# Designing a minibinder for the tail terminator

The target is the tail terminator: MPRLNVMGELREILESALGGVPVRVDLPGERPGTVVVVRRCGGARQDALVDSPQVEVLMWAPTEAEAEGLAERVGDAMSRLPFTRGFCACEELEMRTDYDYVARSPRWYALYRLKTFQPKEG

The starting minibinder is: SKKIKKLKKLLKKIKKLMKILIKVSPDDAAETFKFMLKNMKRVEKLPEEDIINFITNALEMQKDLAPDDYKEEVDKLVDEFDEIMEEDD

Folding the sequences together gives this model.
């Protein structure tokens, strides 16, 4: 039976919610002016079916106002995650500015703790 | 509708059992139940599909993590859910 691809599913959920903003699961070498990156940065498996991923979300935009707006939209999408099959809980641990001095770009940072369950296939 | 009223009643039973499970479960399972309980505050106000998804998530977690002494109670809630989902609307 296929396992839930937590990061792949999360990428798709966020991309759908953000309408037209690219969402990636790795740090790109070349970034669009507006882009979201989701990365697993921690967490431990609880048992064979239950996982506790810790996920960071990086949000670049051309202006600080656009980056803040993108962060609000991401926060809204993540707040709905517990109502999606397999994403049993979501807690926002951080949401803050995080200017990217290398890219010279506005960027926001968010950190989430999740509980996920592998759906049983019939 | 009748279906959503039954789902909301079931949700209250799931919440009640989750509070009990917090008290009787090992620390990691209890933490998971506490975490899910925090997300239940606004579920009743959401569309039917979201309520169904949350109930499904919650029952799967209770079935997997509940102590053996409580598995029969979880099974009763699962049976109630299945009956609600089988009804014609």
């Amino acid at each position: 039976m296929p396992r839930l691809n937590v990061m792949g599913e999360l990428r798709e959920i966020l991309e759908s919610a953000l309408g037209g903003v690219p969402v990636r699961v790795d740090l790109p070498g070349e970034r669009p002016g507006t882009v979201v990156v989701v990365r697993r940065c921690g967490g431990a498996r609880q048992d064979a079916l239950v996982d506790s991923p810790q996920v960071e979300v990086l949000m670049w935009a051309p202006t600080e106002a656009e980056a803040e707006g993108l962060a609000e939209r991401v926060g809204d999408a993540m707040s709905r995650l517990p109502f999606t099959r397999g994403f049993c809980a979501c807690e926002e641990l951080e949401m803050r500015t995080d200017y990217d001095y290398v890219a010279r770009s506005p960027r926001w940072y968010a950190l989430y703790r999740l509980k996920t369950f592998q759906p049983k296939e019939g | 509708s009748k279906k959503i009223k039954k789902l909301k009643k079931l949700l209250k039973k799931i919440k009640k059992l989750m509070k009990i499970l917090i008290k009787v479960s090992p620390d990691d399972a209890a933490e998971t139940f506490k975490f899910m309980l925090k997300n239940m505050k606004r579920v009743e106000k959401l569309p039917e599909e979201d309520i169904i998804n949350f109930i499904t998530n919650a029952l799967e977690m209770q079935k997997d993590l509940a102590p053996d002494d409580y598995k029969e109670e979880v099974d009763k809630l699962v049976d109630e859910f299945d009956e609600i989902m089988e009804e014609d609307d």

All structures here are predicted, and every change in binding is a model's assessment of those structures rather than a measurement.

## The target's Phe83 loop and basic strand residues

Step 1 makes the replacement N53T in binder helix 3, which is predicted to destabilize the complex greatly. Asn53 hydrogen-bonds to the backbone of target Phe83 and lies against Phe83 and Arg85. The variant has no reliable bound structure, perhaps because the short, branched threonine cannot reproduce that bond.

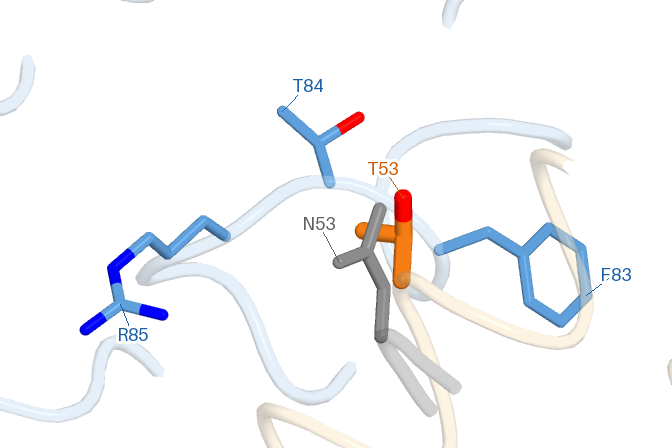
N53T near target Phe83, Thr84 and Arg85, with the old side chain gray, the new one orange and target residues blue. In every panel, a dashed line is a polar contact in that particular model; the description keeps to bonds found in a majority of the models.

Step 2 combines N39L and V43Q in helix 2, and predicted binding is much weaker. Binder Asn39 touches target Pro82 and hydrogen-bonds to the Cys90 backbone, while Val43 rests on target Phe83. Leucine cannot make that side-chain bond, and glutamine brings a polar group to an aromatic surface. Either could explain why no convincing pose emerges.

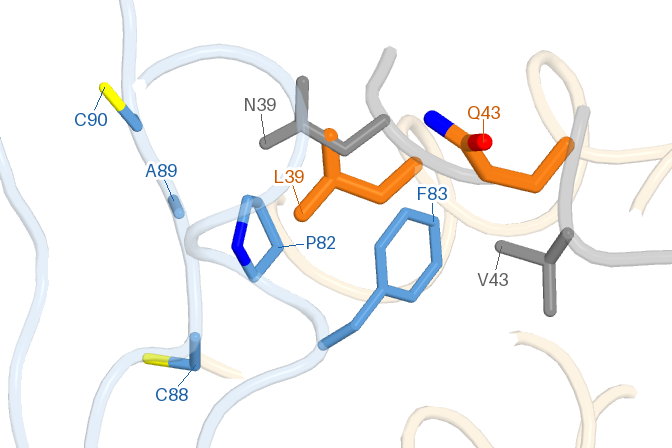
N39L and V43Q near target Pro82, Phe83 and Cys90.

Step 3, E31K in helix 2, is heavily disfavored by the calculation. Binder Glu31 forms salt bridges with Arg113 and Lys115 on a target strand. Reversing its charge probably turns attraction into repulsion, and the binder finds no dependable placement.

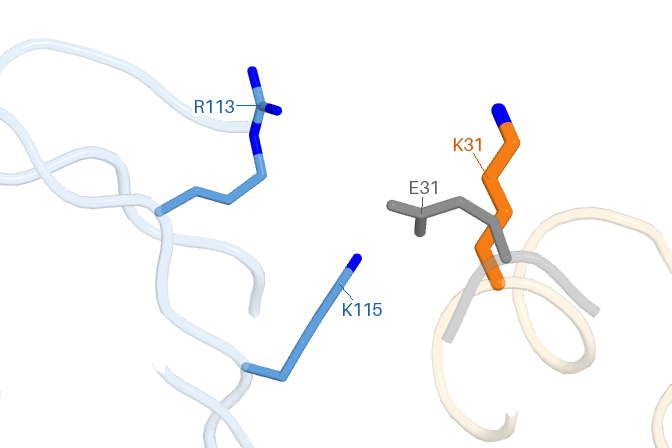
E31K near target Arg113 and Lys115.

Step 4 tries N53Q, and predicted binding is far weaker, with no trustworthy pose. Glutamine keeps the amide but extends it by one carbon. Together with the threonine result, this suggests that bonding to the target's Phe83 backbone needs both the chemistry and the length of asparagine.

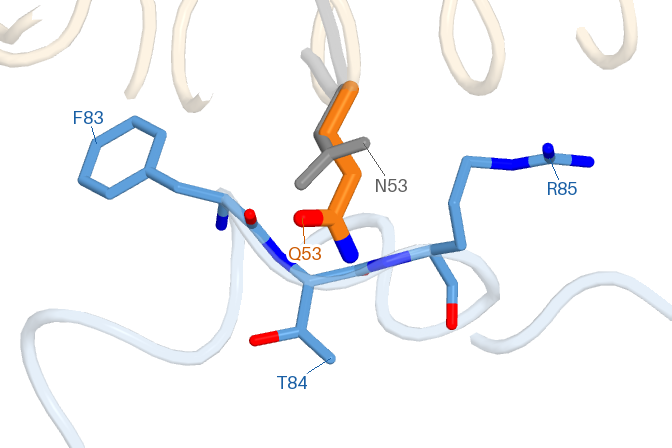
N53Q, laid onto the earlier design's pose, near target Phe83, Thr84 and Arg85.

In step 5, N57M in helix 3 is predicted to destabilize the complex severely. Binder Asn57 hydrogen-bonds to the backbone of target Pro82, Thr84 and Gly86 and touches Cys88. Methionine would likely leave those backbone groups without a partner, and no clear pose results. The starting design remains the parent sequence.

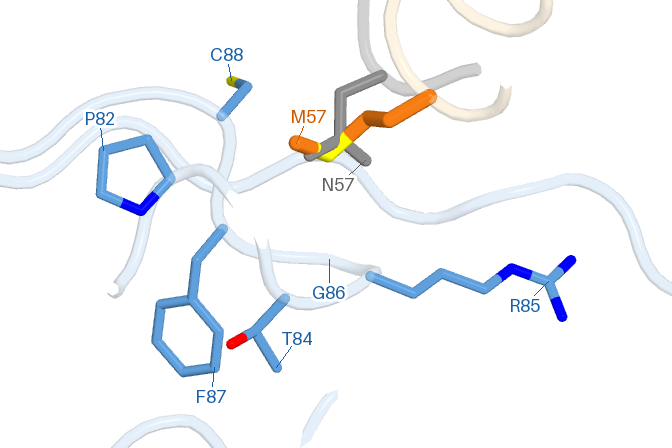
N57M near target Pro82, Thr84, Gly86 and Cys88.

## Binder helix 2 and its surroundings

Step 6 pairs F35L in helix 2 with L46M in the following loop, and predicted binding is stronger. Binder Phe35 spreads across target Ala89, Cys90, Glu91, Arg113, Leu114 and Lys115, whereas Leu35 touches only Ala89, Glu91 and Lys115. Met46 rests on target Phe83 as leucine does. Other contacts lapse, including the hydrogen bond from binder Thr32 to target Lys115. The contacts thus do not explain the gain, and neither replacement can be credited alone. This variant becomes the parent sequence.

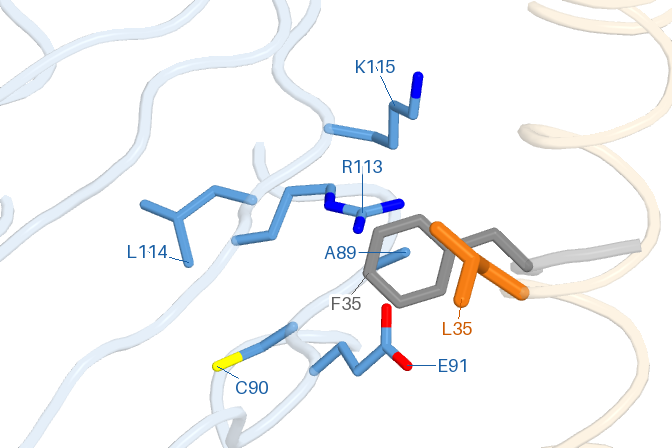
F35L near target Ala89, Glu91 and Lys115.

Step 7, M36L, is disfavored by the calculation. Both side chains touch target Cys88, and the variant even regains the bond from binder Thr32 to target Lys115. Flexible methionine may fit better than branched leucine, but the contacts give no clear reason.

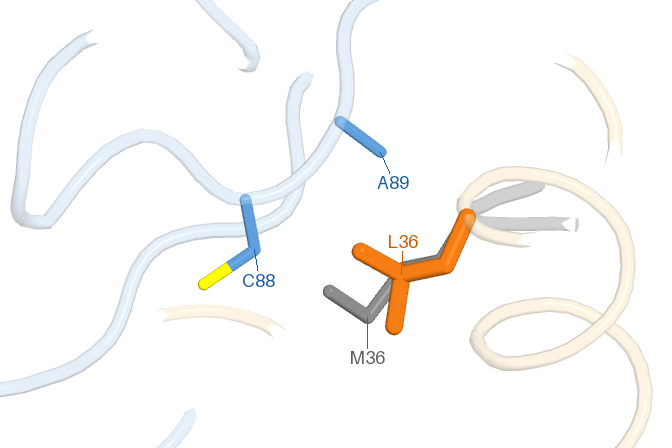
M36L near target Cys88 and Ala89.

Step 8 introduces E31R and L35Y, making predicted binding much weaker and leaving the pose uncertain. Arginine removes binder Glu31's salt bridge to target Arg113, while tyrosine adds bulk where Leu35 meets target Ala89, Glu91 and Lys115. Given step 3, charge reversal could suffice, so little can be concluded about tyrosine.

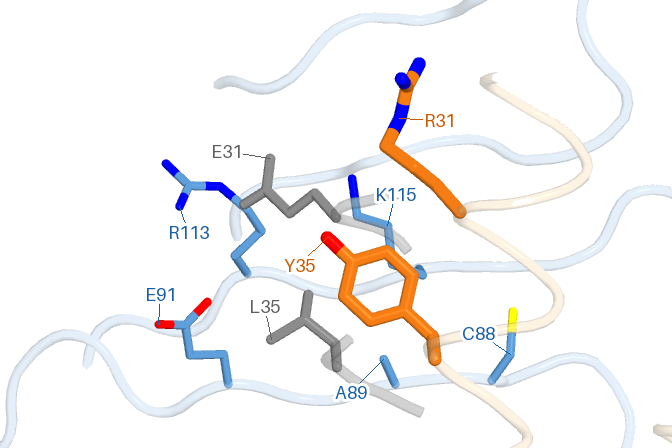
E31R and L35Y near target Ala89, Glu91, Arg113 and Lys115.

The replacement in step 9, A29H, is predicted to destabilize the complex. Binder Ala29 only grazes target Gln46, whereas histidine lies against it, and binder Thr32 again bonds to target Lys115. These added contacts leave the loss unexplained, and the parent sequence keeps alanine.

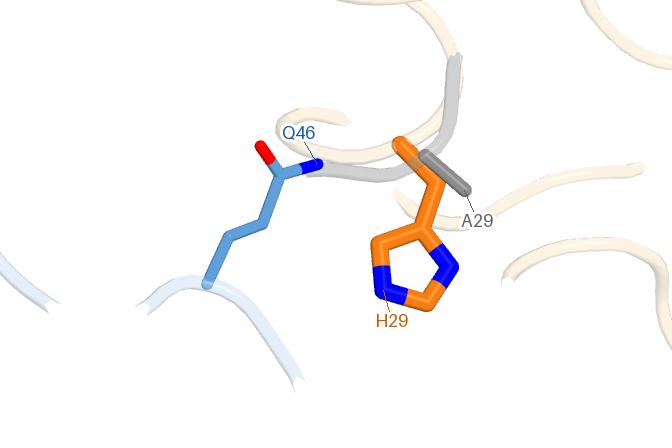
A29H near target Gln46.

## Binder helix 3 and the target loops

Step 10 combines A29N with N57I and is strongly disfavored by the calculation, giving no reliable pose. In the parent sequence, Ala29 hardly reaches target Gln46, while Asn57 bonds to the backbone of target Thr84, Gly86 and Phe87. Isoleucine, like methionine, cannot replace those bonds and is the likelier cause, though A29N may contribute.

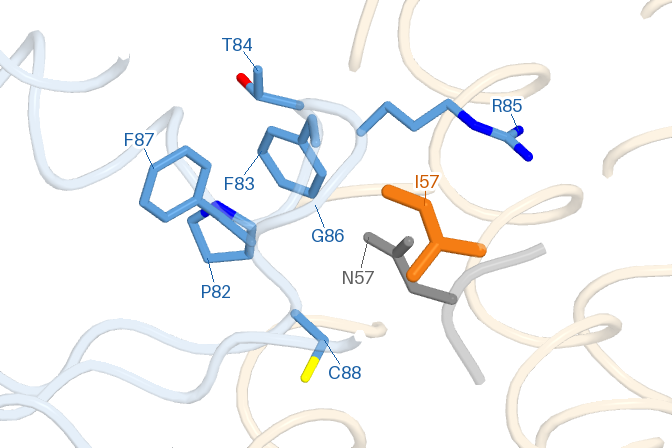
N57I near target Thr84, Gly86, Phe87 and Cys88.

With N57K in step 11, predicted binding is far weaker and the binder has no well-defined position. Lysine can donate hydrogen bonds, but it is long and charged. All the replacements at 57 suggest that this target loop needs a compact, neutral amide able to both donate and accept.

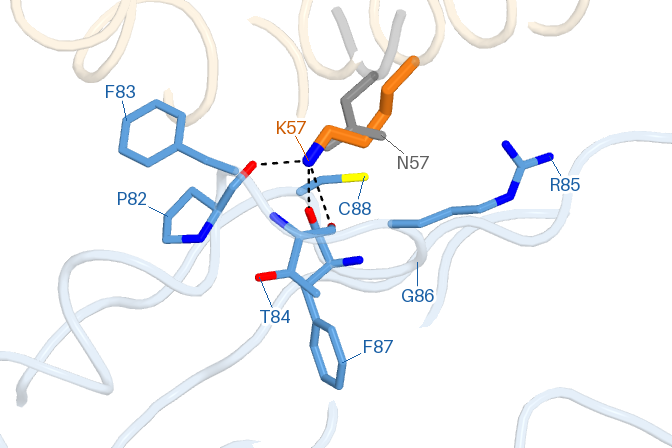
N57K near target Thr84, Gly86, Phe87 and Cys88.

Step 12 makes E60D and D64E, which together are predicted to stabilize the complex. Binder position 60 touches target Phe117 before and after. Asp64 contacts target Leu49 and forms a salt bridge with Lys120. The longer Glu64 gives up that bridge but lies against target Asp47, Leu49, Val50 and Phe117, and binder Met61 gains contact with target Lys115. Broader packing may outweigh the like charge of Asp47, although the replacements are not tested separately. Both enter the parent sequence.

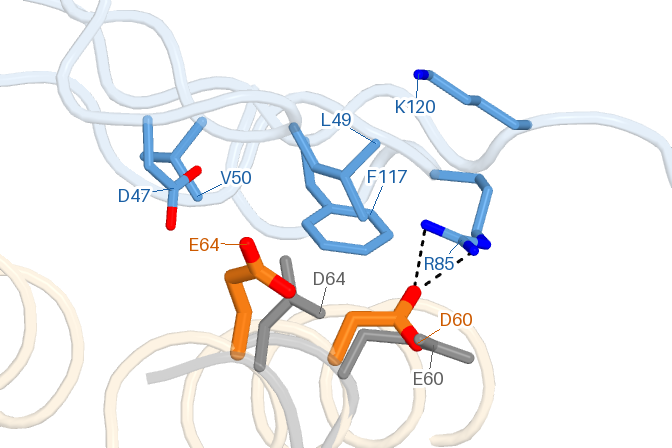
E60D and D64E near target Asp47, Leu49, Val50, Phe117 and Lys120.

Step 13, M46G with T56Y, makes predicted binding weaker. Tyr56 lies against target Arg85, which threonine only brushes, but Gly46 loses methionine's contact with target Phe83. Binder Thr32 also loses its hydrogen bond to target Gln46. Uncovering Phe83 is a plausible cost, though either replacement could be responsible, and neither is kept.

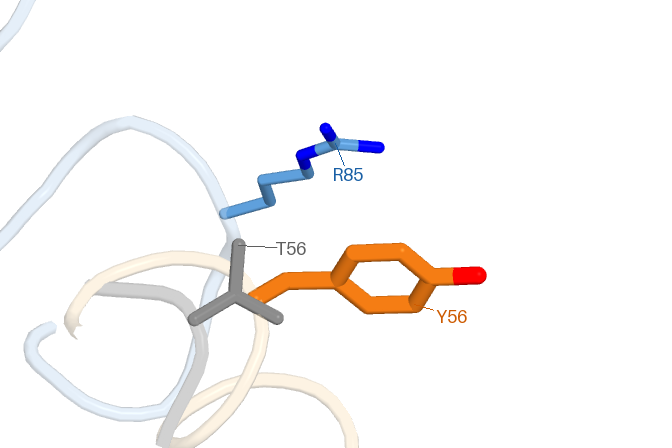
T56Y near target Arg85.

## In and around the Phe83 site

Step 14, M40I in helix 2, leaves predicted binding essentially unchanged. Neither side chain makes lasting contact with the target, which probably explains the tolerance. The parent sequence retains Met40.

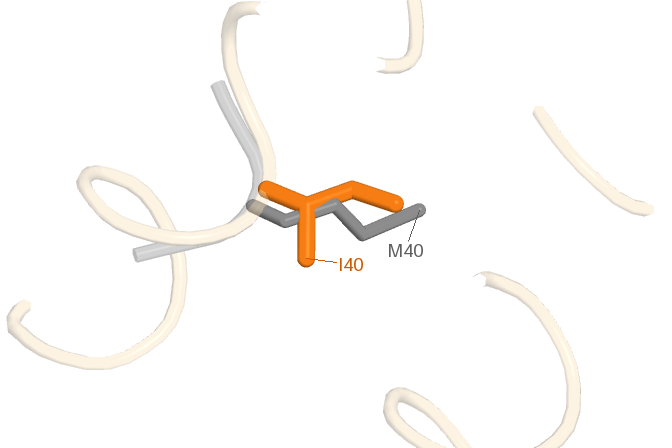
M40I, with no target residue close enough to be drawn.

Step 15 pairs D50Y with F54G in helix 3, and the calculation has no clear preference. Tyr50 keeps aspartate's contact with target Phe83 but loses the salt bridge to Arg80, while Gly54 gives up phenylalanine's contact with Phe83. Elsewhere, binder Asn39 regains its bond to the target's Cys90 backbone, and Asn57 loses one to target Pro82. The new aromatic ring may offset the lost one. The parent sequence stands.

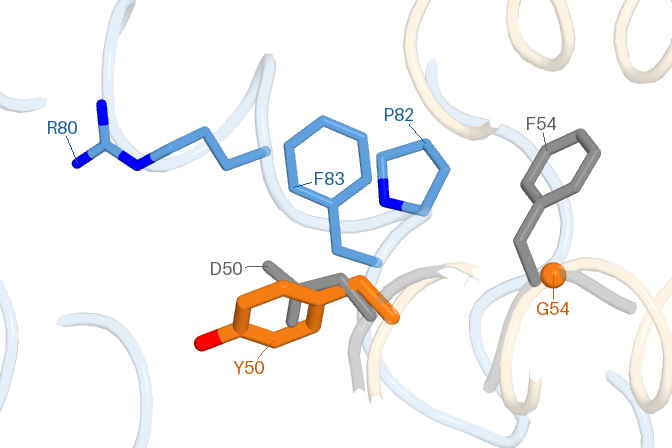
D50Y and F54G near target Arg80, Pro82 and Phe83.

Step 16, V43A, is favored by the calculation. Alanine still touches target Phe83, and binder Lys38 recovers a salt bridge with target Glu91 seen in the starting design. A smaller side chain may let helix 2 settle more comfortably, which would also fit the result with the larger glutamine in step 2. Ala43 joins the parent sequence.

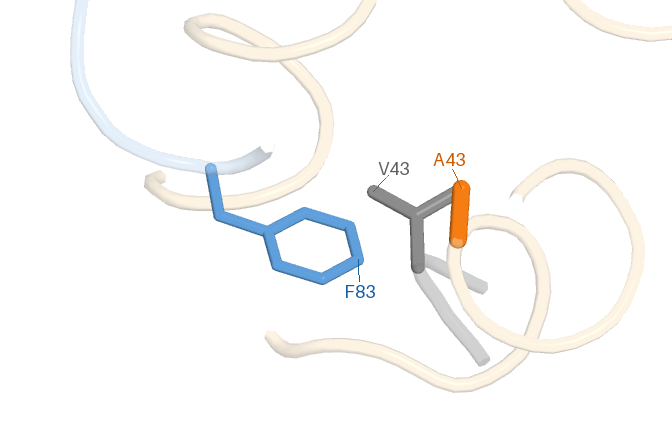
V43A near target Phe83.

In step 17, D50E has little effect on predicted binding. Glutamate preserves both the salt bridge to target Arg80 and the contact with Phe83, so either acid appears to serve. Binder Asn53 gains contact with target Thr84 while Ala43 loses touch with Phe83. The parent sequence keeps Asp50.

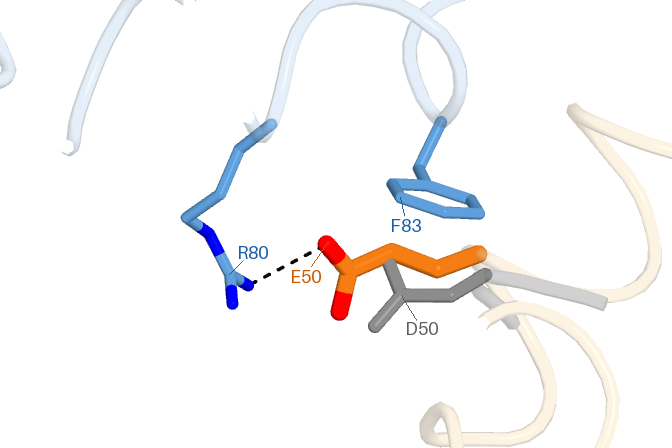
D50E near target Arg80 and Phe83.

## The resulting interface

The best design comes from step 16 and carries F35L, V43A, L46M, E60D and D64E. Its interface is modelled with confidence, and its predicted binding is much stronger than that of the starting design.

Its sequence is: SKKIKKLKKLLKKIKKLMKILIKVSPDDAAETFKLMLKNMKRAEKMPEEDIINFITNALDMQKELAPDDYKEEVDKLVDEFDEIMEEDD

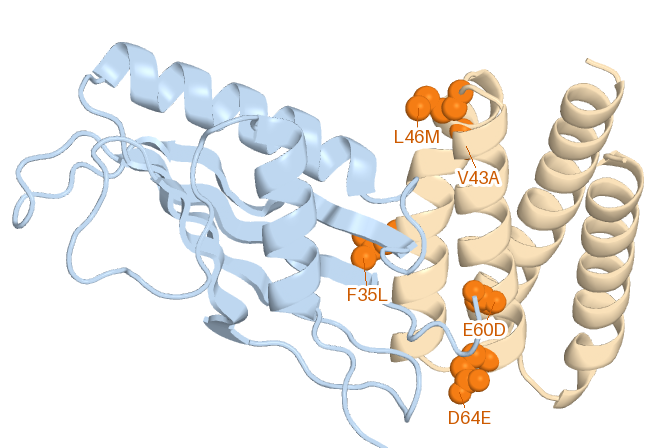
The whole final complex, with the target pale blue, the binder pale orange and side chains that differ from the start as orange spheres.

The predictions most clearly favor keeping the binder's polar anchors: asparagines at 53 and 57 to hydrogen-bond with the target backbone between Pro82 and Gly86, and glutamate at 31 facing target Arg113 and Lys115.

Around these anchors, they favor well-fitted nonpolar side chains. Target Phe83 is covered by a small alanine at binder position 43 along with Met46 and Phe54, while binder Met36 meets target Cys88 and Met61 spans target Val50, Cys88 and Phe117. Leu35 with Met46, and Asp60 with Glu64 beside target Phe117, are supported only as pairs. Binder positions 40 and 50 tolerate conservative changes.

The calculations argue against a positive charge at 31, any of the tested substitutes for the anchoring asparagines, leucine at 36 and histidine at 29, as well as the pairs Leu39 with Gln43 and Gly46 with Tyr56. On this target, they reward the fit of a side chain more consistently than the extent of its contacts.